A binder for this site on a putative PIN-family toxin of a toxin-antitoxin system has to satisfy mixed chemistry: lysines and hydrophobic side chains sit together on helices, beside loops bearing acidic and aromatic residues.

Target sequence: MKVTVDTNFLISATQWDYSVAHKLLKKFILSDAKIFITQDILDETAEVLERDFEYSKNEAKNIIEKILLFAKLIEPKQKVEIIKDDPDDNKVIECAIEPSSHYIVTYDGHLLKLKEYKGIKIMKPEGILRSFSH

Starting antibody Fv: VH: QVQLQETGGGLVQPGGSMKISCVTSGFTFSIYYMSWVRQSPGKGLEWVAEIRNRAQGYTTYYAPSVKGRFTVSRDDSQNMVYLQMNNLRAEDTGIYYCAQIEPLLRYFEYWGQGTTVTVSS VL: DIVLTQTPLTLPVSPGQRATISCRASQSLLDDGVNELNWYQQKPGQPPKLLVHAASKLASGVPARFSGSGSGTDFTLTIHPVEPEDFATYYCQQSYSETKTFGGGTKLEIK

Structure prediction before any mutation:
Amino acid sequence: MKVTVDTNFLISATQWDYSVAHKLLKKFILSDAKIFITQDILDETAEVLERDFEYSKNEAKNIIEKILLFAKLIEPKQKVEIIKDDPDDNKVIECAIEPSSHYIVTYDGHLLKLKEYKGIKIMKPEGILRSFSH
Amino acid sequence: QVQLQETGGGLVQPGGSMKISCVTSGFTFSIYYMSWVRQSPGKGLEWVAEIRNRAQGYTTYYAPSVKGRFTVSRDDSQNMVYLQMNNLRAEDTGIYYCAQIEPLLRYFEYWGQGTTVTVSS
Amino acid sequence: DIVLTQTPLTLPVSPGQRATISCRASQSLLDDGVNELNWYQQKPGQPPKLLVHAASKLASGVPARFSGSGSGTDFTLTIHPVEPEDFATYYCQQSYSETKTFGGGTKLEIK
């Protein structure tokens, strides 16, 4: 299974062990799912960790290094302008196109409204977690 | 290089108190969960206590056998974990290991060499 | 509290043979499709070392002769073939509950 995740997924999954994102990340790791991210997603994650969780730069760096143990950093080559309301959401779609991800896992409303893009399904963590229950 | 070192063990009388410590290095202590696990001579391993990281509000958990008598704490500025043991009993005798918990998959990843606590008259 | 019952307590085997160690939980350890059961090896004078997590996933650097299996309440650690360095005590441990527990241990001895 190939999945693309966004910043909010990574924050929820790594910072709250009761979250659905945390449970889903654990299942991805244990099933050897391919998790794809970009440098922009990592940079934003580090910024959120420092600003909103008051981690030091060194602490945030170590959390990012732990994320890179289970996620693969890719560099997208195609540009997408599907989402007008929040152009940064197009970067998540670009991340998913490059490795041909099966899913984009997100809570972002603009992404979720698409439901699918070029065969890539866009779902909340809860939706994908239910599929592991079967 | 990851290192965990327990100190403060020794002989104590039943009903007494003792505080043991664990100093850590080689990893970013403040993002990990920490645990105490004990082992009595000729017996198996017994989980004692866990303390989570700052993001989890430093939440603590205790084995029923020690709850109300033991207090786990941490000092992230010094990379230290502590176990305050009150009202000690003979069955608390053993080697006390400090262990790092991998917070996602919840296994004991790195362990110290242990410090011995002996509760005897 | 979740009770883990290991059998046998002592397992005599010869090098080259198969060793099978059982762990039974007092309740299911399956949490949303993940078995919260780990296996550790402990040699005299050393702290425990992780072998298997999530019932069947080998930890980094663990030889392929070790394998974990089972689901729900019944779990097995298998060593095949047994090597001289494998004579040690083996523990199962559950992380399903916030209050973690260990099995009683199985001592693998040379026959």
């Amino acid at each position: 299974m190939k999945v693309t995740v966004d910043t909010n997924f990574l924050i929820s999954a790594t910072q709250w062990d009761y979250s659905v994102a945390h449970k889903l990340l654990k299942k991805f790791i244990l099933s050897d799912a391919k998790i794809f991210i970009t440098q922009d997603i990592l940079d934003e994650t580090a910024e959120v960790l420092e600003r909103d969780f008051e981690y030091s730069k060194n602490e945030a760096k170590n959390i990012i290094e732990k994320i890179l143990l289970f996620a693969k950093l890719i560099e997208p080559k195609q540009k997408v302008e599907i989402i007008k309301d929040d152009p940064d959401d197009n970067k998540v779609i670009e991340c998913a196109i490059e490795p041909s991800s099966h899913y984009i896992v997100t809570y972002d409303g603009h992404l979720l409204k698409l439901k699918e893009y070029k065969g890539i399904k866009i779902m909340k963590p809860e939706g994908i977690l239910r599929s592991f229950s079967h | 290089q990851v290192q965990l070192q327990e100190t403060g063990g020794g002989l104590v009388q039943p009903g007494g108190s003792m505080k043991i410590s664990c100093v850590t290095s080689g990893f970013t202590f403040s993002i990990y969960y920490m645990s105490w696990v004990r082992q009595s001579p000729g017996k198996g391993l017994e989980w004692v206590a866990e303390i989570r990281n700052r993001a989890q509000g430093y939440t603590t958990y205790y084995a029923p056998s020690v709850k109300g008598r033991f207090t786990v704490s941490r000092d992230d500025s010094q990379n230290m974990v502590y176990l305050q043991m009150n009202n000690l009993r003979a069955e608390d005798t053993g080697i006390y290991y400090c262990a790092q918990i991998e917070p996602l998959l919840r296994y004991f990843e790195y362990w110290g060499q242990g410090t011995t606590v002996t509760v005897s008259s | 509290d979740i009770v883990l019952t290991q059998t046998p307590l002592t397992l005599p085997v010869s090098p080259g043979q198969r060793a099978t160690i059982s762990c039974r939980a007092s309740q299911s350890l399956l949490d949303d499709g993940v078995n919260e059961l780990n296996w550790y090896q402990q040699k005299p004078g050393q702290p425990p070392k992780l072998l298997v997590h999530a019932a069947s996933k080998l930890a980094s650097g663990v030889p392929a002769r070790f394998s974990g299996s089972g689901s729900g309440t019944d779990f097995t650690l298998t060593i095949h073939p047994v090597e001289p360095e494998d004579f040690a005590t083996y523990y199962c441990q559950q992380s399903y509950s916030e209050t973690k527990t260990f099995g009683g241990g199985t001592k693998l001895e040379i026959k």

Nothing was measured in a laboratory; every structure and outcome here was computed. Numbering is sequential along each chain. Binder residues are marked heavy or light, and unmarked residues belong to the target. Each step was compared with the incumbent, the best design so far, and its substitutions were dropped unless they improved on it.

## Step 1: CDR-H2 and CDR-L1

In the heavy R54S, light G33N variant, the predicted interaction was greatly weakened. Heavy R54 had hydrogen-bonded to the E54 backbone, which the short serine no longer reached. Light N33 gained a hydrogen bond to the F132 backbone and packed against S133, apparently without compensating.

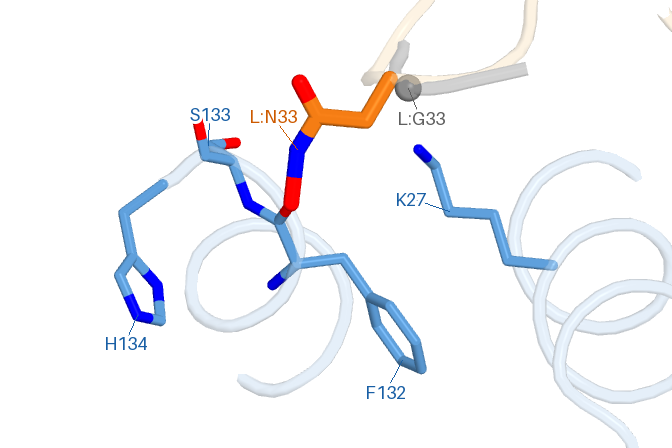
Light G33N near target K27, F132, S133 and H134, with the old side chain gray, the new one orange and target residues blue. Dashes in these pictures mark polar contacts in a single prediction; a bond that most other predictions lack is treated as absent in the text.

## Step 2: CDR-H1 and CDR-L1

Versus the incumbent, the heavy Y32R, light E36S variant was predicted to be the weaker binder. A tyrosine that packed and hydrogen-bonded with K66 became a like charge beside it. The salt bridges from light E36 to K26 and heavy E102 to K66 also disappeared, suggesting poorer electrostatics at both lysines.

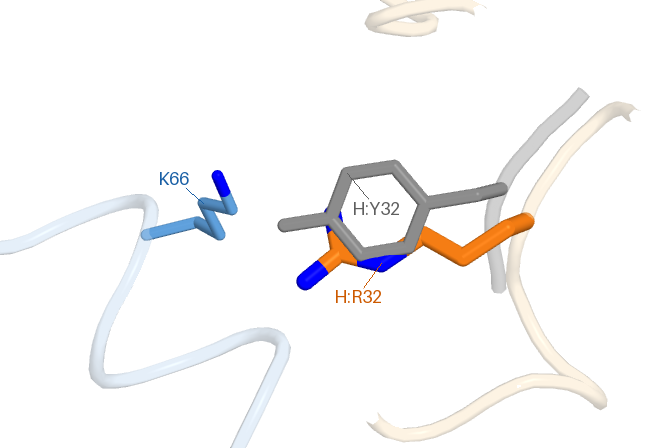
Heavy Y32R beside target K66.

## Step 3: CDR-H1

With heavy I31N and Y32L, predicted binding weakened. The polar asparagine kept isoleucine's contact with I63 but lost Y55, while leucine only grazed K66. Salt bridges from heavy E102 to K66 and heavy R106 to D17 went too, so the cause could not be isolated.

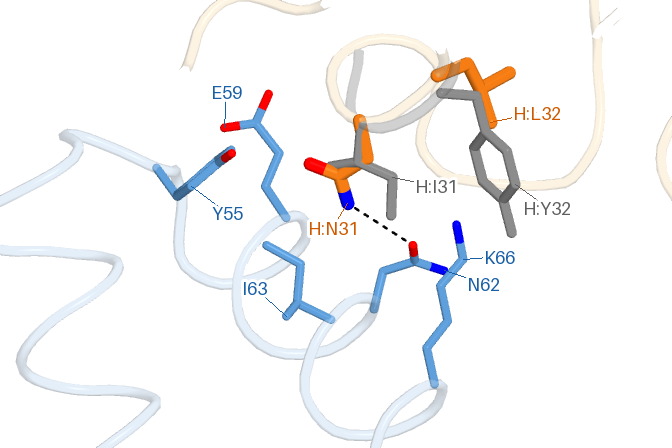
Heavy I31N and Y32L with target Y55, E59, N62, I63 and K66.

## Step 4: CDR-H2 and CDR-H3

Heavy R52G and L104A sharply weakened modelled binding. Glycine removed a salt bridge to D17. Leucine had rested against H22, L25, K26 and I29, whereas alanine offered only a backbone hydrogen bond to H22, probably leaving that helical patch underfilled.

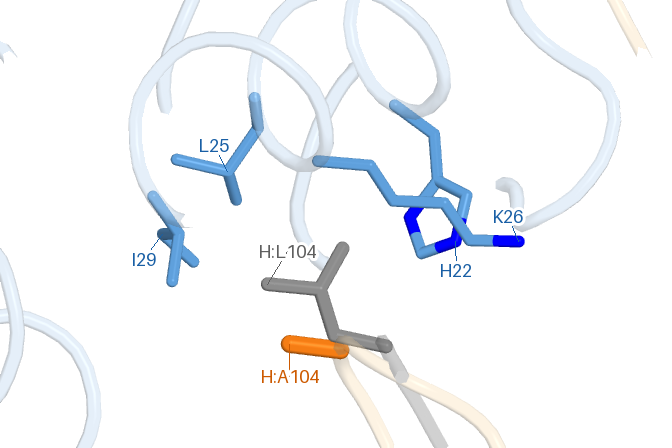
Heavy L104A with target H22, L25, K26 and I29.

## Step 5: CDR-H2 and CDR-H3

In the heavy R52Y, L104A variant, the computed interaction was weakened. The same salt bridge and leucine packing were lost, but tyrosine brushed D17 and Y18, and heavy I31, A55 and P103 gained packing. The milder setback than in step 4 implied that tyrosine suited heavy 52 better than glycine did.

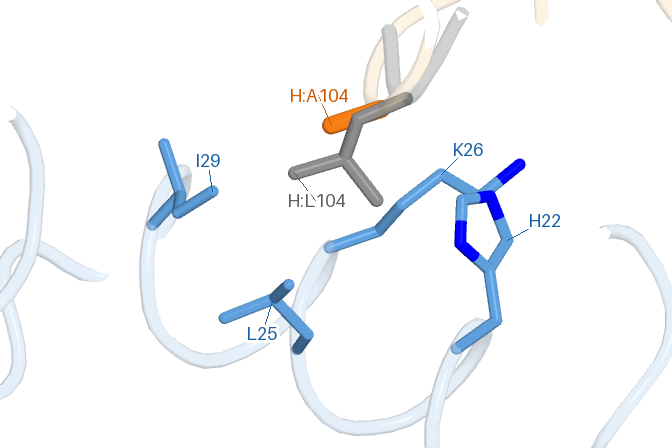
Heavy L104A against target H22, L25, K26 and I29.

## Step 6: CDR-H1 and CDR-L1

Against the incumbent, the heavy Y32F, light D31N variant was expected to bind less well. Phenylalanine still packed on K66 but lacked the hydroxyl to hydrogen-bond with it. Light 31 made no stable contact either way, although losing negative charge near a lysine-rich surface may also have mattered.

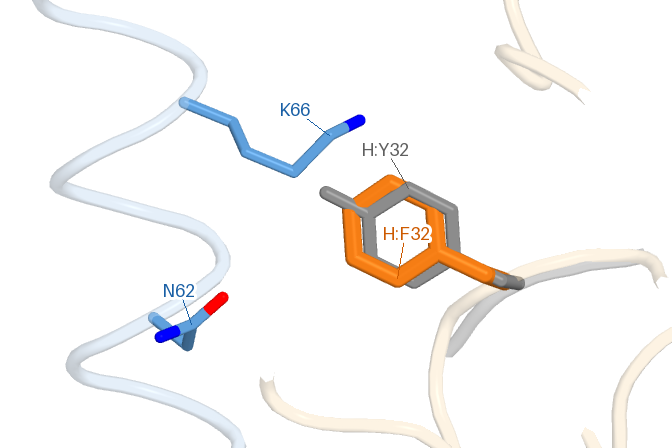
Heavy Y32F with target N62 and K66.

## Step 7: CDR-H2 and CDR-H3

With heavy A55W and E102Y, predicted binding fell steeply. Alanine had lain lightly against Q15 and Y55, and glutamate had paired with K66. The variant could not be placed reliably, so crowding and loss of charge remained conjectures.

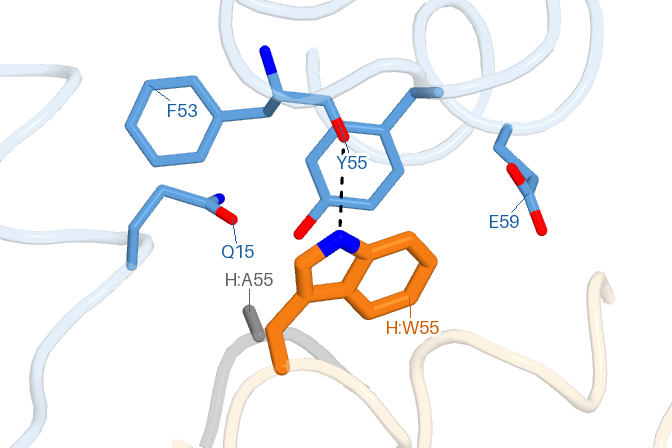
Heavy A55W with target Q15, F53, Y55 and E59.

## Step 8: CDR-H3 and CDR-L1

Heavy L104I and light D32Y greatly strengthened predicted binding, and both were carried forward. Isoleucine gave up leucine's broader packing but kept H22, adding a hydrogen bond to it through its own backbone. Light 32 exchanged a K23 salt bridge and a K27 hydrogen bond for packing on K23 and L129, plausibly because a ring can cover both a lysine's hydrocarbon stem and a leucine. Heavy Y33 and A55 gained contacts too, so neither substitution could take sole credit.

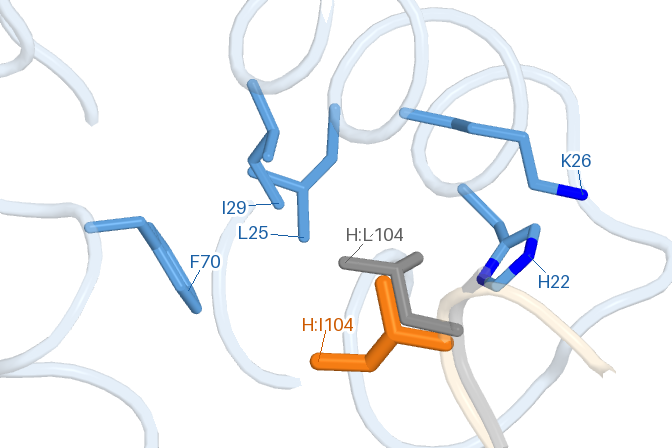
Heavy L104I with target H22, L25, K26, I29 and F70.

## Step 9: CDR-H1, CDR-H3 and CDR-L1

In the variant combining heavy I31L, E102D and I104S with light G33S, the predicted interaction was much weaker. The original residues had contacted Y55 and I63, K66, H22 and K27, respectively. No trustworthy arrangement emerged to show which change mattered.

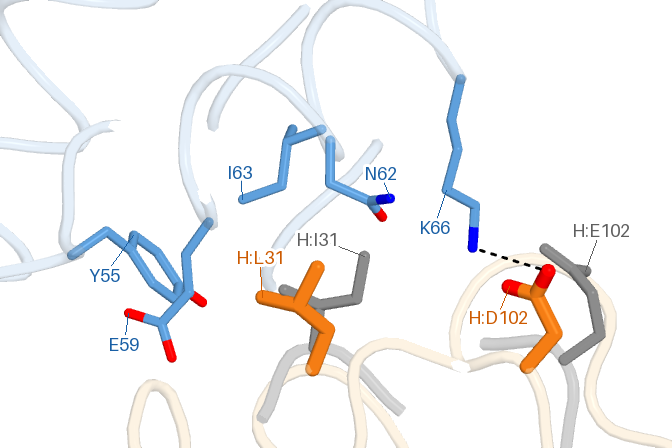
Heavy I31L and E102D with target Y55, E59, N62, I63 and K66.

## Step 10: CDR-H1 and CDR-H2

Relative to the incumbent, the heavy S30H, A55W variant was modelled as a far weaker binder. Histidine packed against E59 but lost serine's hydrogen bond to it. Tryptophan lay on F53 and Y55, giving up alanine's Q15 contact and backbone hydrogen bond to Y55. Heavy T28 and I31 also lost packing, suggesting that the added bulk displaced neighbours.

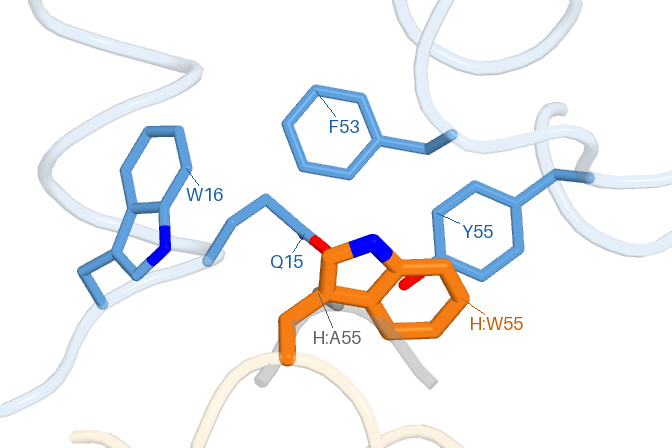
Heavy A55W with target Q15, W16, F53 and Y55.

## Step 11: the heavy CDRs and CDR-L2

With heavy Y32F, R54Y and P103A plus light A54R, predicted binding held about steady, and the incumbent stayed. Phenylalanine packed on K66, which heavy Y32 had only skimmed in this incumbent. Heavy Y54 hydrogen-bonded to E54 but lost arginine's E59 salt bridge and Y55 packing. Heavy 103 remained peripheral, and light R54 retained L30 while bringing positive charge near K26. Gains and losses may have cancelled.

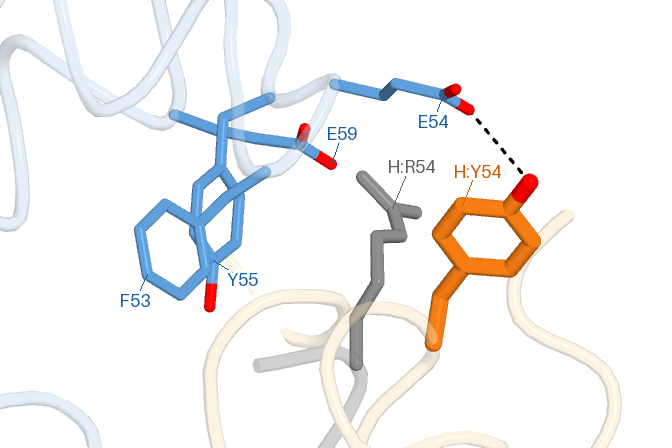
Heavy R54Y with target F53, E54, Y55 and E59.

## Step 12: CDR-H3 and CDR-L3

Heavy L105F and light E98P strengthened computed binding and joined the incumbent. Phenylalanine kept leucine's contacts with K26 and L30 and added I29, probably covering more of the hydrophobic helix face. Heavy Y32 also regained its hydrogen bond to K66. Light 98 had no lasting target contact before or after, though an indirect contribution remained possible.

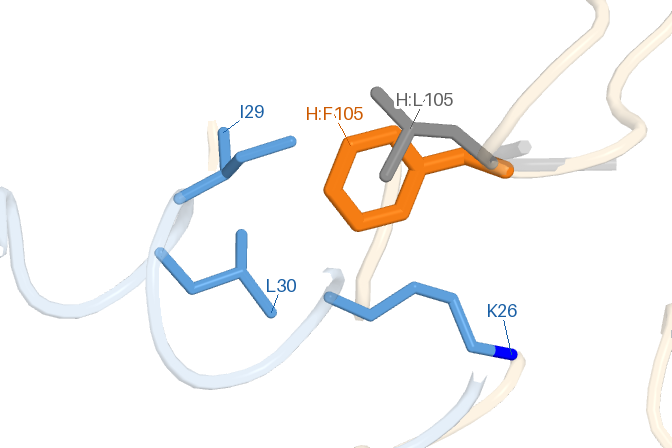
Heavy L105F with target K26, I29 and L30.

## Step 13: CDR-H1 and CDR-H3

In the heavy Y32L, P103G variant, the predicted interaction was roughly preserved, and the incumbent stayed. Both positions lost their packing on K66, and the tyrosine's hydrogen bond vanished. The contacts did not explain this tolerance, which argued against heavy Y32 being essential.

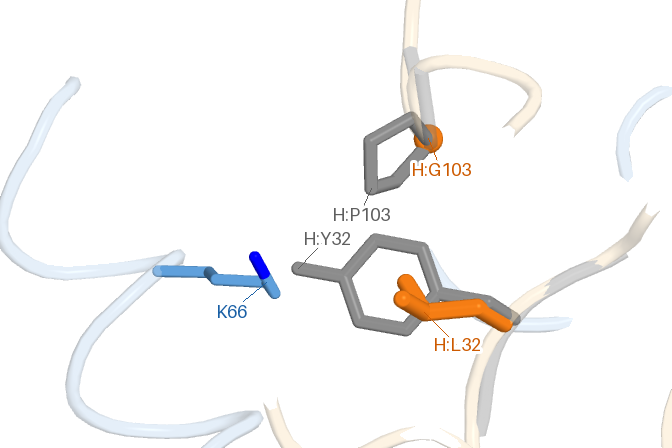
Heavy Y32L and P103G near target K66.

## Step 14: CDR-H2, CDR-H3 and CDR-L3

Versus the incumbent, the variant with heavy N53L, A55P and R106L plus light T99I was predicted to be the stronger binder, and replaced it. Proline added F53 to alanine's Y55 contact, perhaps because its compact ring fitted these aromatics. Heavy 106 traded its D17 salt bridge for packing, leaving heavy R52 to pair with that charge. Heavy 53 still only grazed Y55, and light 99 made no stable contact. Individual contributions were unresolved.

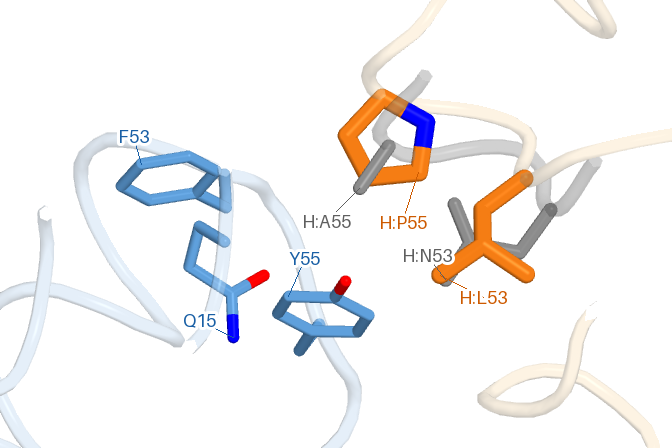
Heavy A55P and N53L with target Q15, F53 and Y55.

## Step 15: the heavy CDRs and CDR-L1

With heavy Y33H, R54H and F105D plus light Y32W, modelled binding weakened. Aspartate nearly abandoned the K26, I29 and L30 patch, a likely cost of putting charge on hydrophobic surface. Heavy H33 kept its D17 hydrogen bond but not the packing, and heavy H54 shifted from F53 and E54 to Y55 and E59. Light W32 added R130 to K23 and L129.

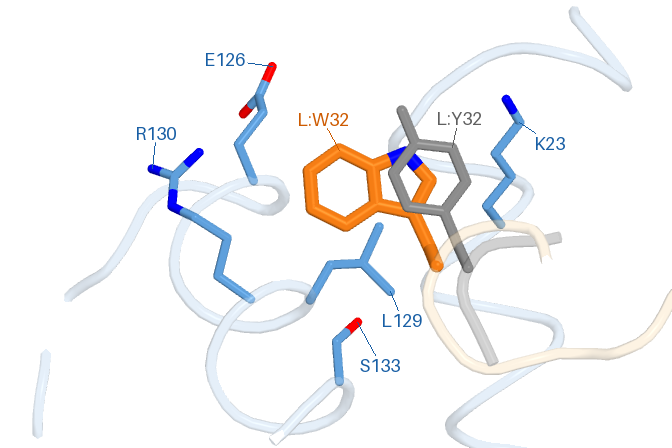
Light Y32W with target K23, E126, L129, R130 and S133.

## Step 16: CDR-H1 and CDR-H3

Heavy S30Y and F105Y greatly weakened predicted binding. Heavy Y30 packed on E59 and hydrogen-bonded to N62, while serine's E59 bond and heavy T28's hydrogen bond to N62 disappeared. As in step 10, a ring here seemed to disturb its neighbours. Heavy Y105 gained hydrogen bonds to the K26 and L30 backbone but stopped packing on L30.

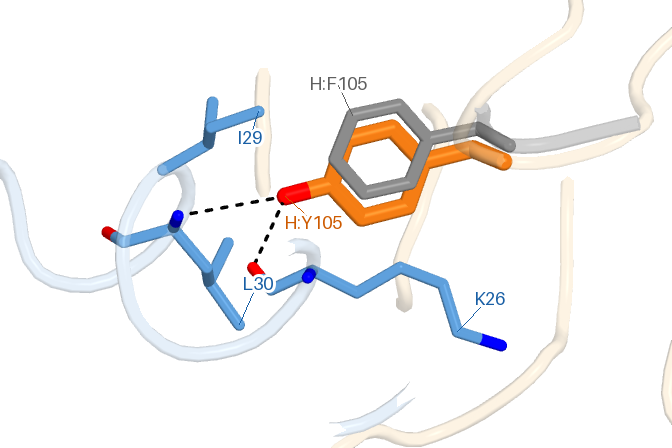
Heavy F105Y with target K26, I29 and L30.

## Step 17: CDR-H1 and CDR-H3

In the heavy Y33P, P103G variant, the computed interaction was weakened. Proline lost tyrosine's hydrogen bond and packing with D17, and contact with K66 loosened at heavy 103 and 32. Since heavy P103G had been tolerated in step 13, albeit in another background, heavy Y33P was the likelier cause.

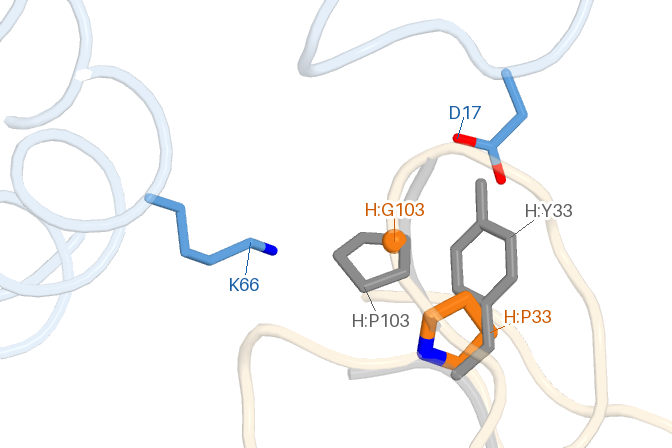
Heavy P103G and Y33P with target D17 and K66.

## What the predictions favored

The best design came from step 14, with a confidently modelled interface and predicted binding far stronger than at the start. It carried heavy N53L, A55P, L104I, L105F and R106L, and light D32Y, E98P and T99I.

Final sequence: VH: QVQLQETGGGLVQPGGSMKISCVTSGFTFSIYYMSWVRQSPGKGLEWVAEIRLRPQGYTTYYAPSVKGRFTVSRDDSQNMVYLQMNNLRAEDTGIYYCAQIEPIFLYFEYWGQGTTVTVSS VL: DIVLTQTPLTLPVSPGQRATISCRASQSLLDYGVNELNWYQQKPGQPPKLLVHAASKLASGVPARFSGSGSGTDFTLTIHPVEPEDFATYYCQQSYSPIKTFGGGTKLEIK

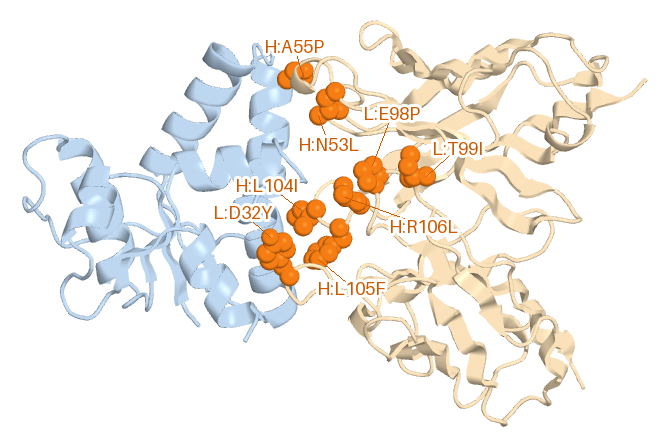
The final complex, target pale blue and binder pale orange, with side chains that differ from the start as orange spheres.

Because substitutions always came in groups, these preferences were inferences. The predictions favored hydrophobic cover around K26, I29, L30 and F70 from isoleucine at heavy 104 and phenylalanine at heavy 105, with tyrosine at light 32 spanning K23 and L129. A compact proline at heavy 55 suited F53 and Y55, beside a hydrophobic heavy I31 on I63.

Polar partners completed the interface: heavy R52 and Y33 for D17, a small heavy S30 for E59, a long hydrogen-bonding side chain at heavy 54 for E54, and acidic light D31 and E36 for K23 and K26. Heavy 32 and 103 appeared more forgiving.

The predictions argued against rings at heavy 30, tryptophan at heavy 55, small residues at heavy 104, polar ones at heavy 105, arginine at heavy 32 beside K66, and stripping D17 of its partners at heavy 33 or 52.